The target is a peptidase S26 domain-containing protein from Leotiomycetes.

Target sequence: MSSRFARLPGRVFNRYYGHPTHLLAATLKTFFLAHVIWEYGYEISPTAGASMMPTFEVIGDYVISSKHYRRGRDIKVGDMVTFRSVTEPGERVIKRVIGLEGDYVLRDTPGSGSDKMIQVPQGHCWVTGDNLDASLDSRIWGPMPMGLIKGKLIAKVLPWSERKWLDNGLQRPELD

Starting binder sequence: MSERRKRVKELIEKYRGRGGIMAFLIERFDEVVDTKSDEKLNIMIKMLNDYAKYFFKRPIAVPKSWMDDVFND

Folding the sequences together gives this model.
């Protein structure tokens, strides 16, 4: 039964298969588009480290980032961005945007006893890790220039059972 | 005085003594609560209530646009 039905799809495929230049062209166009998307639009990469817990585990998570948002283009508060580390040359890091230029942010960790507020300078943003105790971020080295942003994380894809779109991660007020 | 102005003053007193963003907002709002229109007072009420819930959460910012909506005509 299944072999005879497999030949029926094969005969439909042979109609297209009888035009090998069209099939080859479609295959090449597909690979070219995938290459362009990979190189210029999207990137899959692993995440590591404790600074974004519980959003990401220390290891084992893979994310898709969009390079459309490089240099801070269309970045909104709550987005997760990747950028070149300001403290370790050659390293890339992931942090969450807390504030954009002109916004008022706490300089120090909430509840640390310091209430000092700053206004984010023009051309900069304020970033923190989701795990405030394990993150070296703007609280330590100050506002981050938007020009350092390499992209925005848009999806977690591995582990596949945990795949999801990465929405604005700032928590809304919770009712008890 | 208007109901909204009374409500803002109630919220300021309720949250006085909190640190961080609430202290920043209260300090700014207390100076202007008697001079702003009901539209501006509604914005103050929303901000005070919203940021009271964030005290125990990840850090957040006060958007420049919200501050501008309150203080700019």
């Amino acid at each position: 039964m299944s072999s005879r039905f497999a030949r029926l799809p094969g005969r439909v495929f042979n109609r297209y298969y009888g035009h090998p230049t069209h099939l080859l062209a479609a295959t090449l166009k597909t690979f070219f588009l995938a290459h362009v998307i990979w190189e210029y639009g999207y990137e899959i990469s692993p995440t590591a480290g404790a600074s974004m817990m519980p959003t990401f585990e220390v290891i084992g998570d893979y994310v898709i980032s969009s390079k459309h948002y490089r240099r801070g283009r269309d970045i909104k508060v709550g987005d997760m961005v990747t950028f070149r580390s300001v403290t370790e040359p050659g390293e890339r890091v992931i942090k969450r945007v807390i504030g954009l230029e002109g916004d008022y942010v706490l300089r120090d960790t909430p509840g640390s006893g310091s209430d000092k507020m700053i206004q984010v300078p023009q051309g900069h943003c304020w970033v923190t890790g989701d795990n405030l105790d394990a993150s070296l971020d703007s609280r330590i080295w100050g506002p981050m220039p938007m020009g350092l942003i390499k992209g925005k994380l848009i999806a977690k894809v591995l582990p596949w059972s945990e795949r999801k779109w990465l929405d604005n991660g700032l928590q809304r007020p919770e009712l008890d | 005085m208007s109901e909204r102005r009374k409500r803002v003053k109630e919220l300021i007193e309720k949250y006085r003594g909190r640190g961080g963003i609430m202290a920043f907002l209260i300090e700014r709002f207390d100076e202007v609560v008697d001079t702003k229109s009901d539209e501006k007072l509604n914005i103050m009420i929303k901000m005070l209530n919203d940021y009271a819930k964030y005290f125990f959460k990840r850090p957040i910012a006060v958007p420049k646009s919200w501050m501008d909506d309150v203080f700019n005509d």

Every structure and every effect on binding described here was computed rather than measured.

## Round 1: position 62

The edit V to Y at position 62 of the binder sharply decreased predicted affinity, and the starting design remained the parent sequence. V62 lay in a loop, joined to the target's Y104 by a hydrogen bond between their backbones. The variant could not be placed reliably on the target. Tyrosine offers the same backbone groups as valine, so its bulky ring was the likelier difficulty.

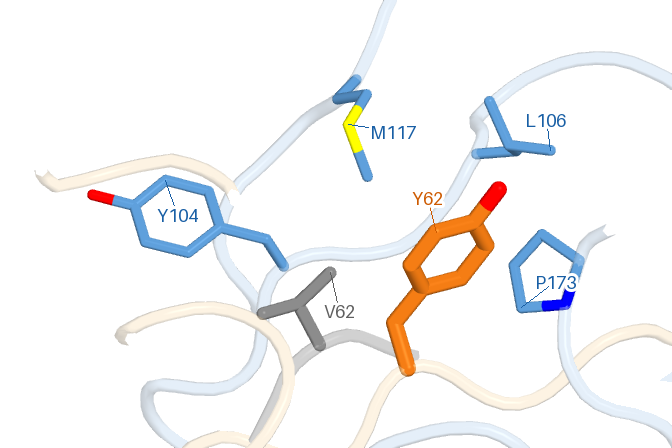
V to Y at position 62, with the old side chain gray, the new one orange, and target residues Y104, L106, M117 and P173 blue. In every panel, a dashed line is a polar contact in that particular model; only those that persist from model to model count as bonds in the text.

## Round 2: positions 50 and 61

With D to Y at position 50 and A to G at position 61, the design ranked better and became the parent sequence. In the binder's third helix, D50 had only grazed the target's P173, whereas Y50 rested against it, a common pairing of aromatic and proline rings. In the loop, G61 traded alanine's light contacts for a backbone hydrogen bond with the target's I98.

The binder also shifted: its K46 and W66 met the target's L175 and P173, respectively, while its P59 left I98. The round could not assign the gain to either edit.

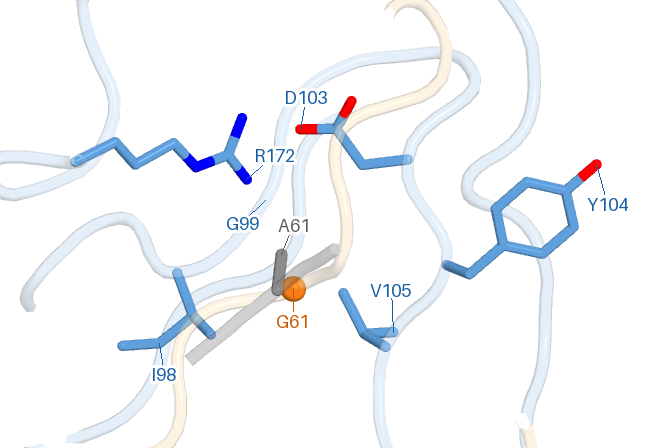
A to G at position 61, among target residues I98, G99, D103, Y104, V105 and R172.

## Round 3: position 69

Predicted affinity was essentially unchanged by D to R at position 69, and the edit was not kept. D69, in the binder's fourth helix, had no stable partner on the target. Arginine reached the target's L175 and formed a salt bridge with D176. These contacts brought no evident benefit, perhaps because ordering a flexible side chain and displacing water cost as much as they returned.

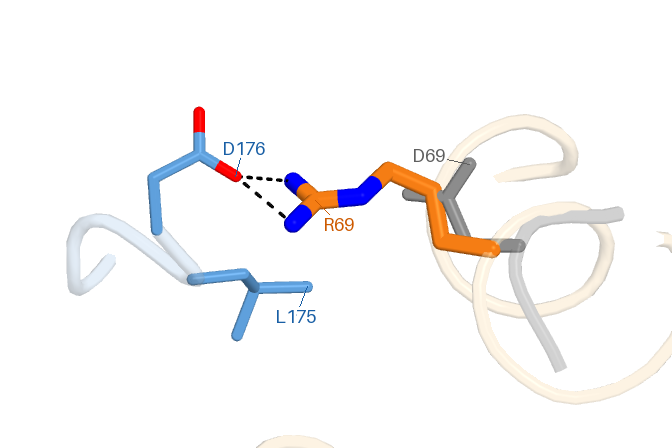
D to R at position 69, beside target residues L175 and D176.

## Round 4: positions 20 and 50

A variant carrying G to R at position 20 and Y to M at position 50 ranked far worse and was dropped. In the parent sequence, the backbone of loop residue G20 hydrogen-bonded to the target's D115, and Y50 lay against the target's P173. No dependable model of the new complex emerged. Arginine may have disfavored a loop shape open to glycine, or methionine may have been a poor substitute for a flat ring.

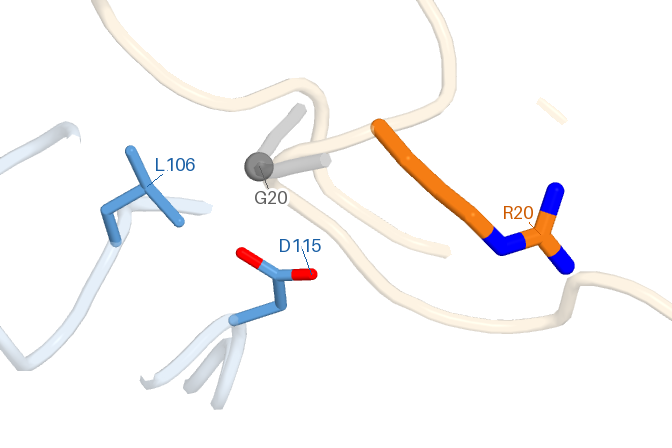
G to R at position 20, overlaid on the parent sequence's pose near target residues L106 and D115.

## Round 5: positions 61, 64 and 67

The edits were G to F at position 61, K to R at position 64 and M to I at position 67. Predicted affinity was much lower, and the parent sequence stood. All three original residues had engaged the target's strands: G61 bonded to the backbone of I98, K64 touched G102 and hydrogen-bonded through its backbone to D103, and M67 leaned on Y104. The variant's placement was uncertain. Crowding by phenylalanine was plausible, but could not be separated from the other edits.

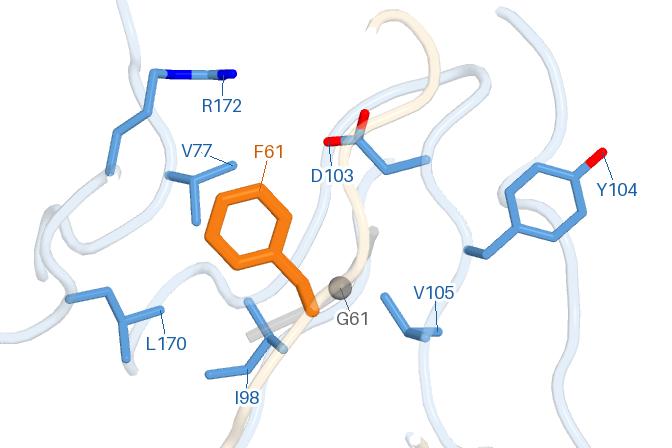
G to F at position 61, with target residues including I98, D103, Y104 and V105.

## Round 6: positions 21, 58 and 63

After I to T at position 21, R to L at position 58 and P to V at position 63, the design was predicted to bind far more weakly and was set aside. The binder's I21 had made nonpolar contact with the target's L106 and M117, and its P63 with R172. Its R58 had touched the target's L170 and paired with D130, though close to the like charge of R96. With no trustworthy model of the variant, lost hydrophobic surface, a lost salt bridge and a looser loop all remained possible causes.

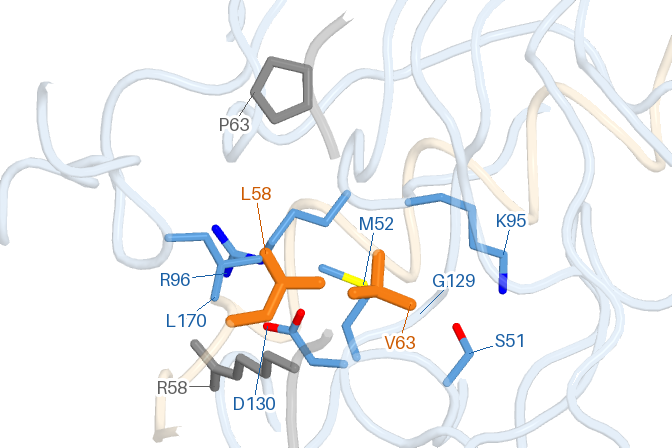
R to L at position 58 and P to V at position 63, overlaid on the parent sequence's pose, with target residues including R96, D130 and L170.

## Round 7: positions 19, 24 and 63

Combining G to N at position 19, F to V at position 24 and P to K at position 63 greatly decreased predicted affinity, so none was retained. The binder's G19 had brushed the target's D115, while F24 lay against Y104 and M117, and P63 against R172. The variant found no convincing placement. Valine may have been too short to replace the ring, and lysine may have been repelled by the target's R172.

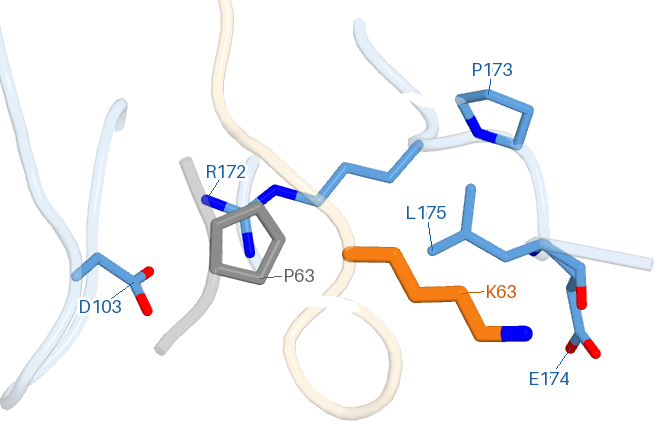
P to K at position 63, overlaid on the parent sequence's pose near target residues D103 and R172 through L175.

## Round 8: position 61

On its own, G to I at position 61 ranked far worse and was rejected. G61 had approached closely enough to bond with the backbone of the target's I98, but the isoleucine variant could not be positioned with confidence. A large branched side chain probably did not fit there, which lent support to the crowding proposed in round 5.

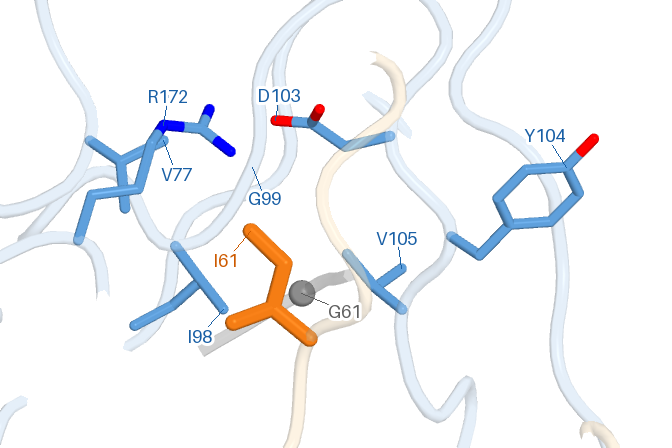
G to I at position 61, with target residues including V77, I98, Y104 and V105.

## Round 9: positions 24 and 58

Predicted affinity was far lower with F to H at position 24 and R to Q at position 58, leaving the parent sequence in place. In the binder's second helix, H24 kept phenylalanine's contact with the target's M117 but lost Y104. Q58 escaped the nearby positive charge of the target's R96, yet gave up L170 and only skimmed D130, its former salt-bridge partner. Either set of losses could have mattered.

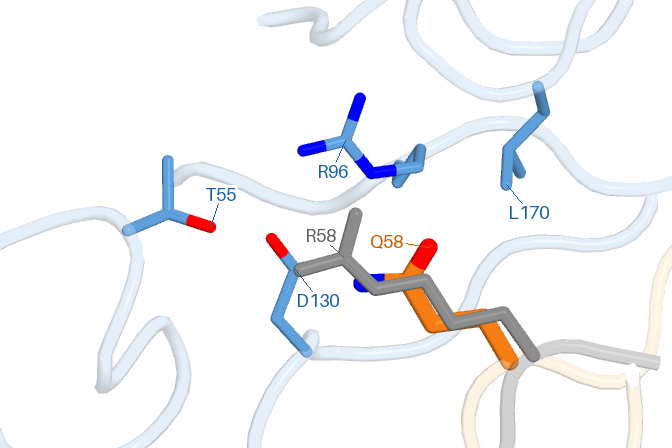
R to Q at position 58, near target residues T55, R96, D130 and L170.

## Round 10: position 19

The design with G to Q at position 19 ranked about level with the parent sequence and did not replace it. Both residues made only glancing contact with the target's D115, although the binder's R58 now also nestled against the target's D130. Position 19 therefore seemed to tolerate a polar side chain, hinting that the other two edits had weighed more in round 7.

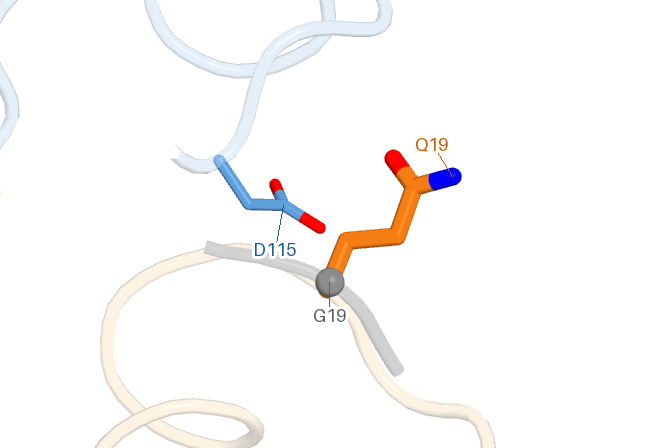
G to Q at position 19, beside target residue D115.

## Round 11: position 60

Changing I to M at position 60 made little difference to predicted affinity, and isoleucine stayed. This loop residue had sat against the target's V77, L170 and R172. Methionine touched I98 and L170 only lightly, and the binder's P59 lost the target's P110. The thinner contacts did not explain the unchanged ranking.

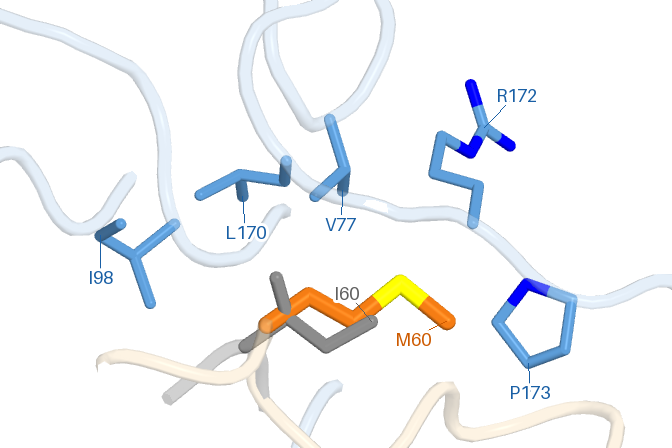
I to M at position 60, among target residues V77, I98, L170, R172 and P173.

## Round 12: positions 23, 55 and 69

The edits were A to K at position 23, F to G at position 55 and D to R at position 69. Predicted affinity increased, and all three entered the parent sequence. None of the old residues had held a steady contact. K23 now extended from the second helix to lie against the target's D115 and form a salt bridge. R69 met the target's L175 and D176 and hydrogen-bonded to their backbones, while G55 remained without a partner.

Since R69 alone had been neutral in round 3, the gain probably required another edit. The new charge pair was an attractive explanation, but K23 was never tested separately from G55.

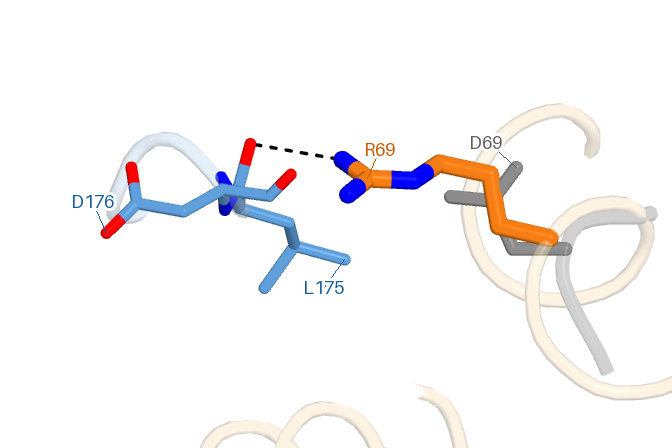
D to R at position 69, with target residues L175 and D176.

## Round 13: positions 60 and 64

With I to W at position 60 and K to E at position 64, the design was predicted to bind more weakly and was not carried forward. I60 had touched the target's L170, whereas W60 spread over I98, P110, T128 and L132. The binder's G61 lost its backbone bond to I98, and its M47 replaced I43 against the target's L175. E64 preserved lysine's contacts. Tryptophan may have displaced the loop, although an effect of the charge reversal could not be excluded.

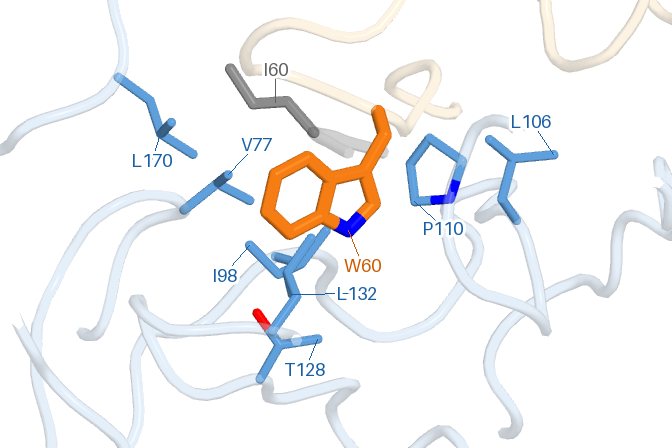
I to W at position 60, with target residues including I98, P110, T128, L132 and L170.

## Round 14: position 56

The edit F to Y at position 56 left the ranking much as it was, and the parent sequence was retained. F56, in the third helix, had rested on the target's P110, whereas tyrosine made no lasting contact. That interaction apparently contributed little.

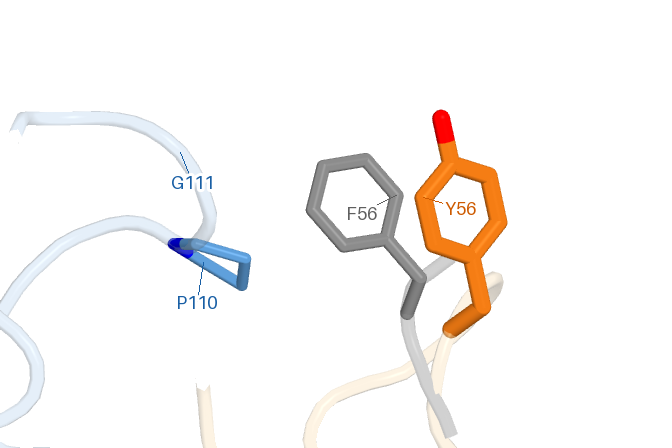
F to Y at position 56, near target residues P110 and G111.

## Round 15: positions 64 and 67

Together, K to Y at position 64 and M to Q at position 67 produced a large decrease in predicted affinity, and both were discarded. From the fourth helix, K64 had engaged the target's G102 and D103, and M67 its Y104. The variant gave no reliable bound arrangement. Polar glutamine may have suited the target's ring less than methionine did, or the new tyrosine may have fitted poorly against the strand.

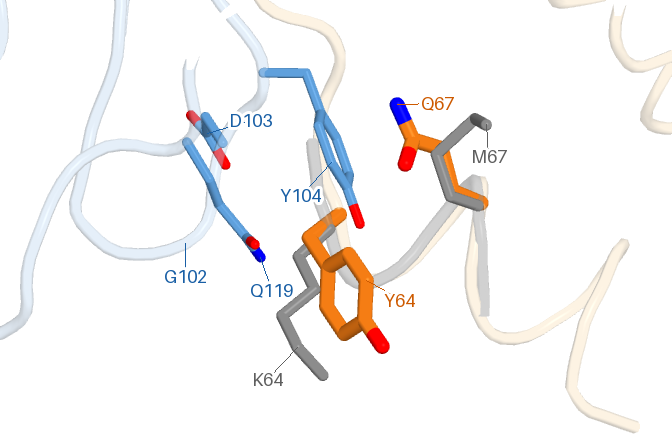
K to Y at position 64 and M to Q at position 67, overlaid on the parent sequence's pose near target residues G102, D103, Y104 and Q119.

## Round 16: position 61

After G to A at position 61, which restored the starting residue, the design was predicted to bind more tightly and became the parent sequence. Glycine's backbone hydrogen bonds to the target's I98 and R172 gave way to light contacts with I98, G99, D103, Y104 and V105. The binder's P59 gained the target's I98 and T128, its I21 lost L106, and its R58 left both the D130 salt bridge and the like charge of R96.

These mixed changes offered no clear explanation, though a methyl group may have filled a small space or steadied the loop. The result also suggested that Y50 had supplied the gain in round 2, albeit in a different background.

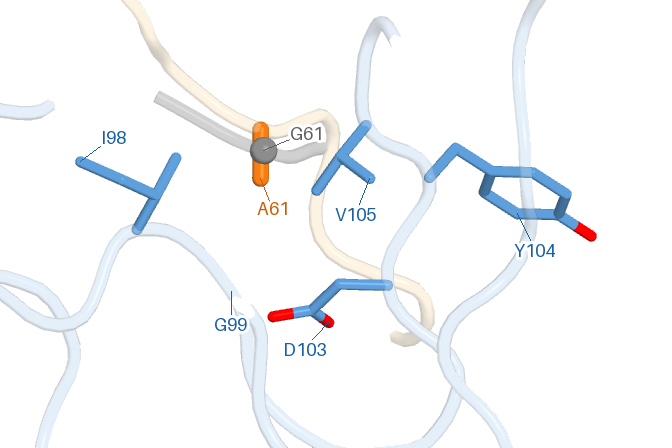
G to A at position 61, among target residues I98, G99, D103, Y104 and V105.

## What the predictions favor

The round 16 design was the best overall and ranked far better than the start. It carried A to K at position 23, D to Y at position 50, F to G at position 55 and D to R at position 69.

Final binder sequence: MSERRKRVKELIEKYRGRGGIMKFLIERFDEVVDTKSDEKLNIMIKMLNYYAKYGFKRPIAVPKSWMDRVFND

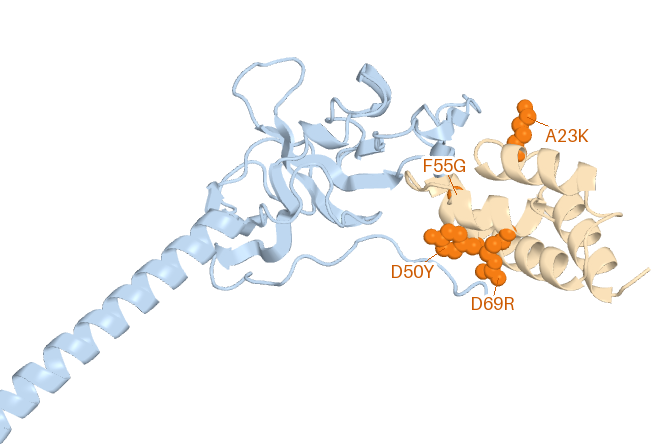
The final complex, with the target pale blue, the binder pale orange, and side chains that differ from the start as orange spheres.

In the confidently modelled final complex, the target's strands met mostly nonpolar binder residues: I21 and F24 at M117, F24 and M67 at Y104, and P59 at I98 and T128, extending to P110 and L132 in the loops. The binder's backbone added hydrogen bonds from G20, V62 and K64 to the target's D115, Y104 and D103, respectively. The predictions favor preserving this close fit, with compact valine at position 62 and alanine ahead of glycine at position 61.

Along the target's loops, they favor a design with aromatic Y50 against R172 and P173, and positively charged K23 opposite D115, although neither edit was tested alone. The binder's I43, K46, P63, W66 and R69 completed the contacts with the target's R172 to L175 stretch.

The clearest thing to avoid is bulk at binder position 61 or 62. Combinations that replaced G20, I21, F24, Y50, R58, P63, K64 or M67 also ranked worse, with individual blame unresolved, while the single edits at positions 19, 56, 60 and 69 mattered little. An added salt bridge or hydrogen bond did not by itself ensure higher predicted affinity.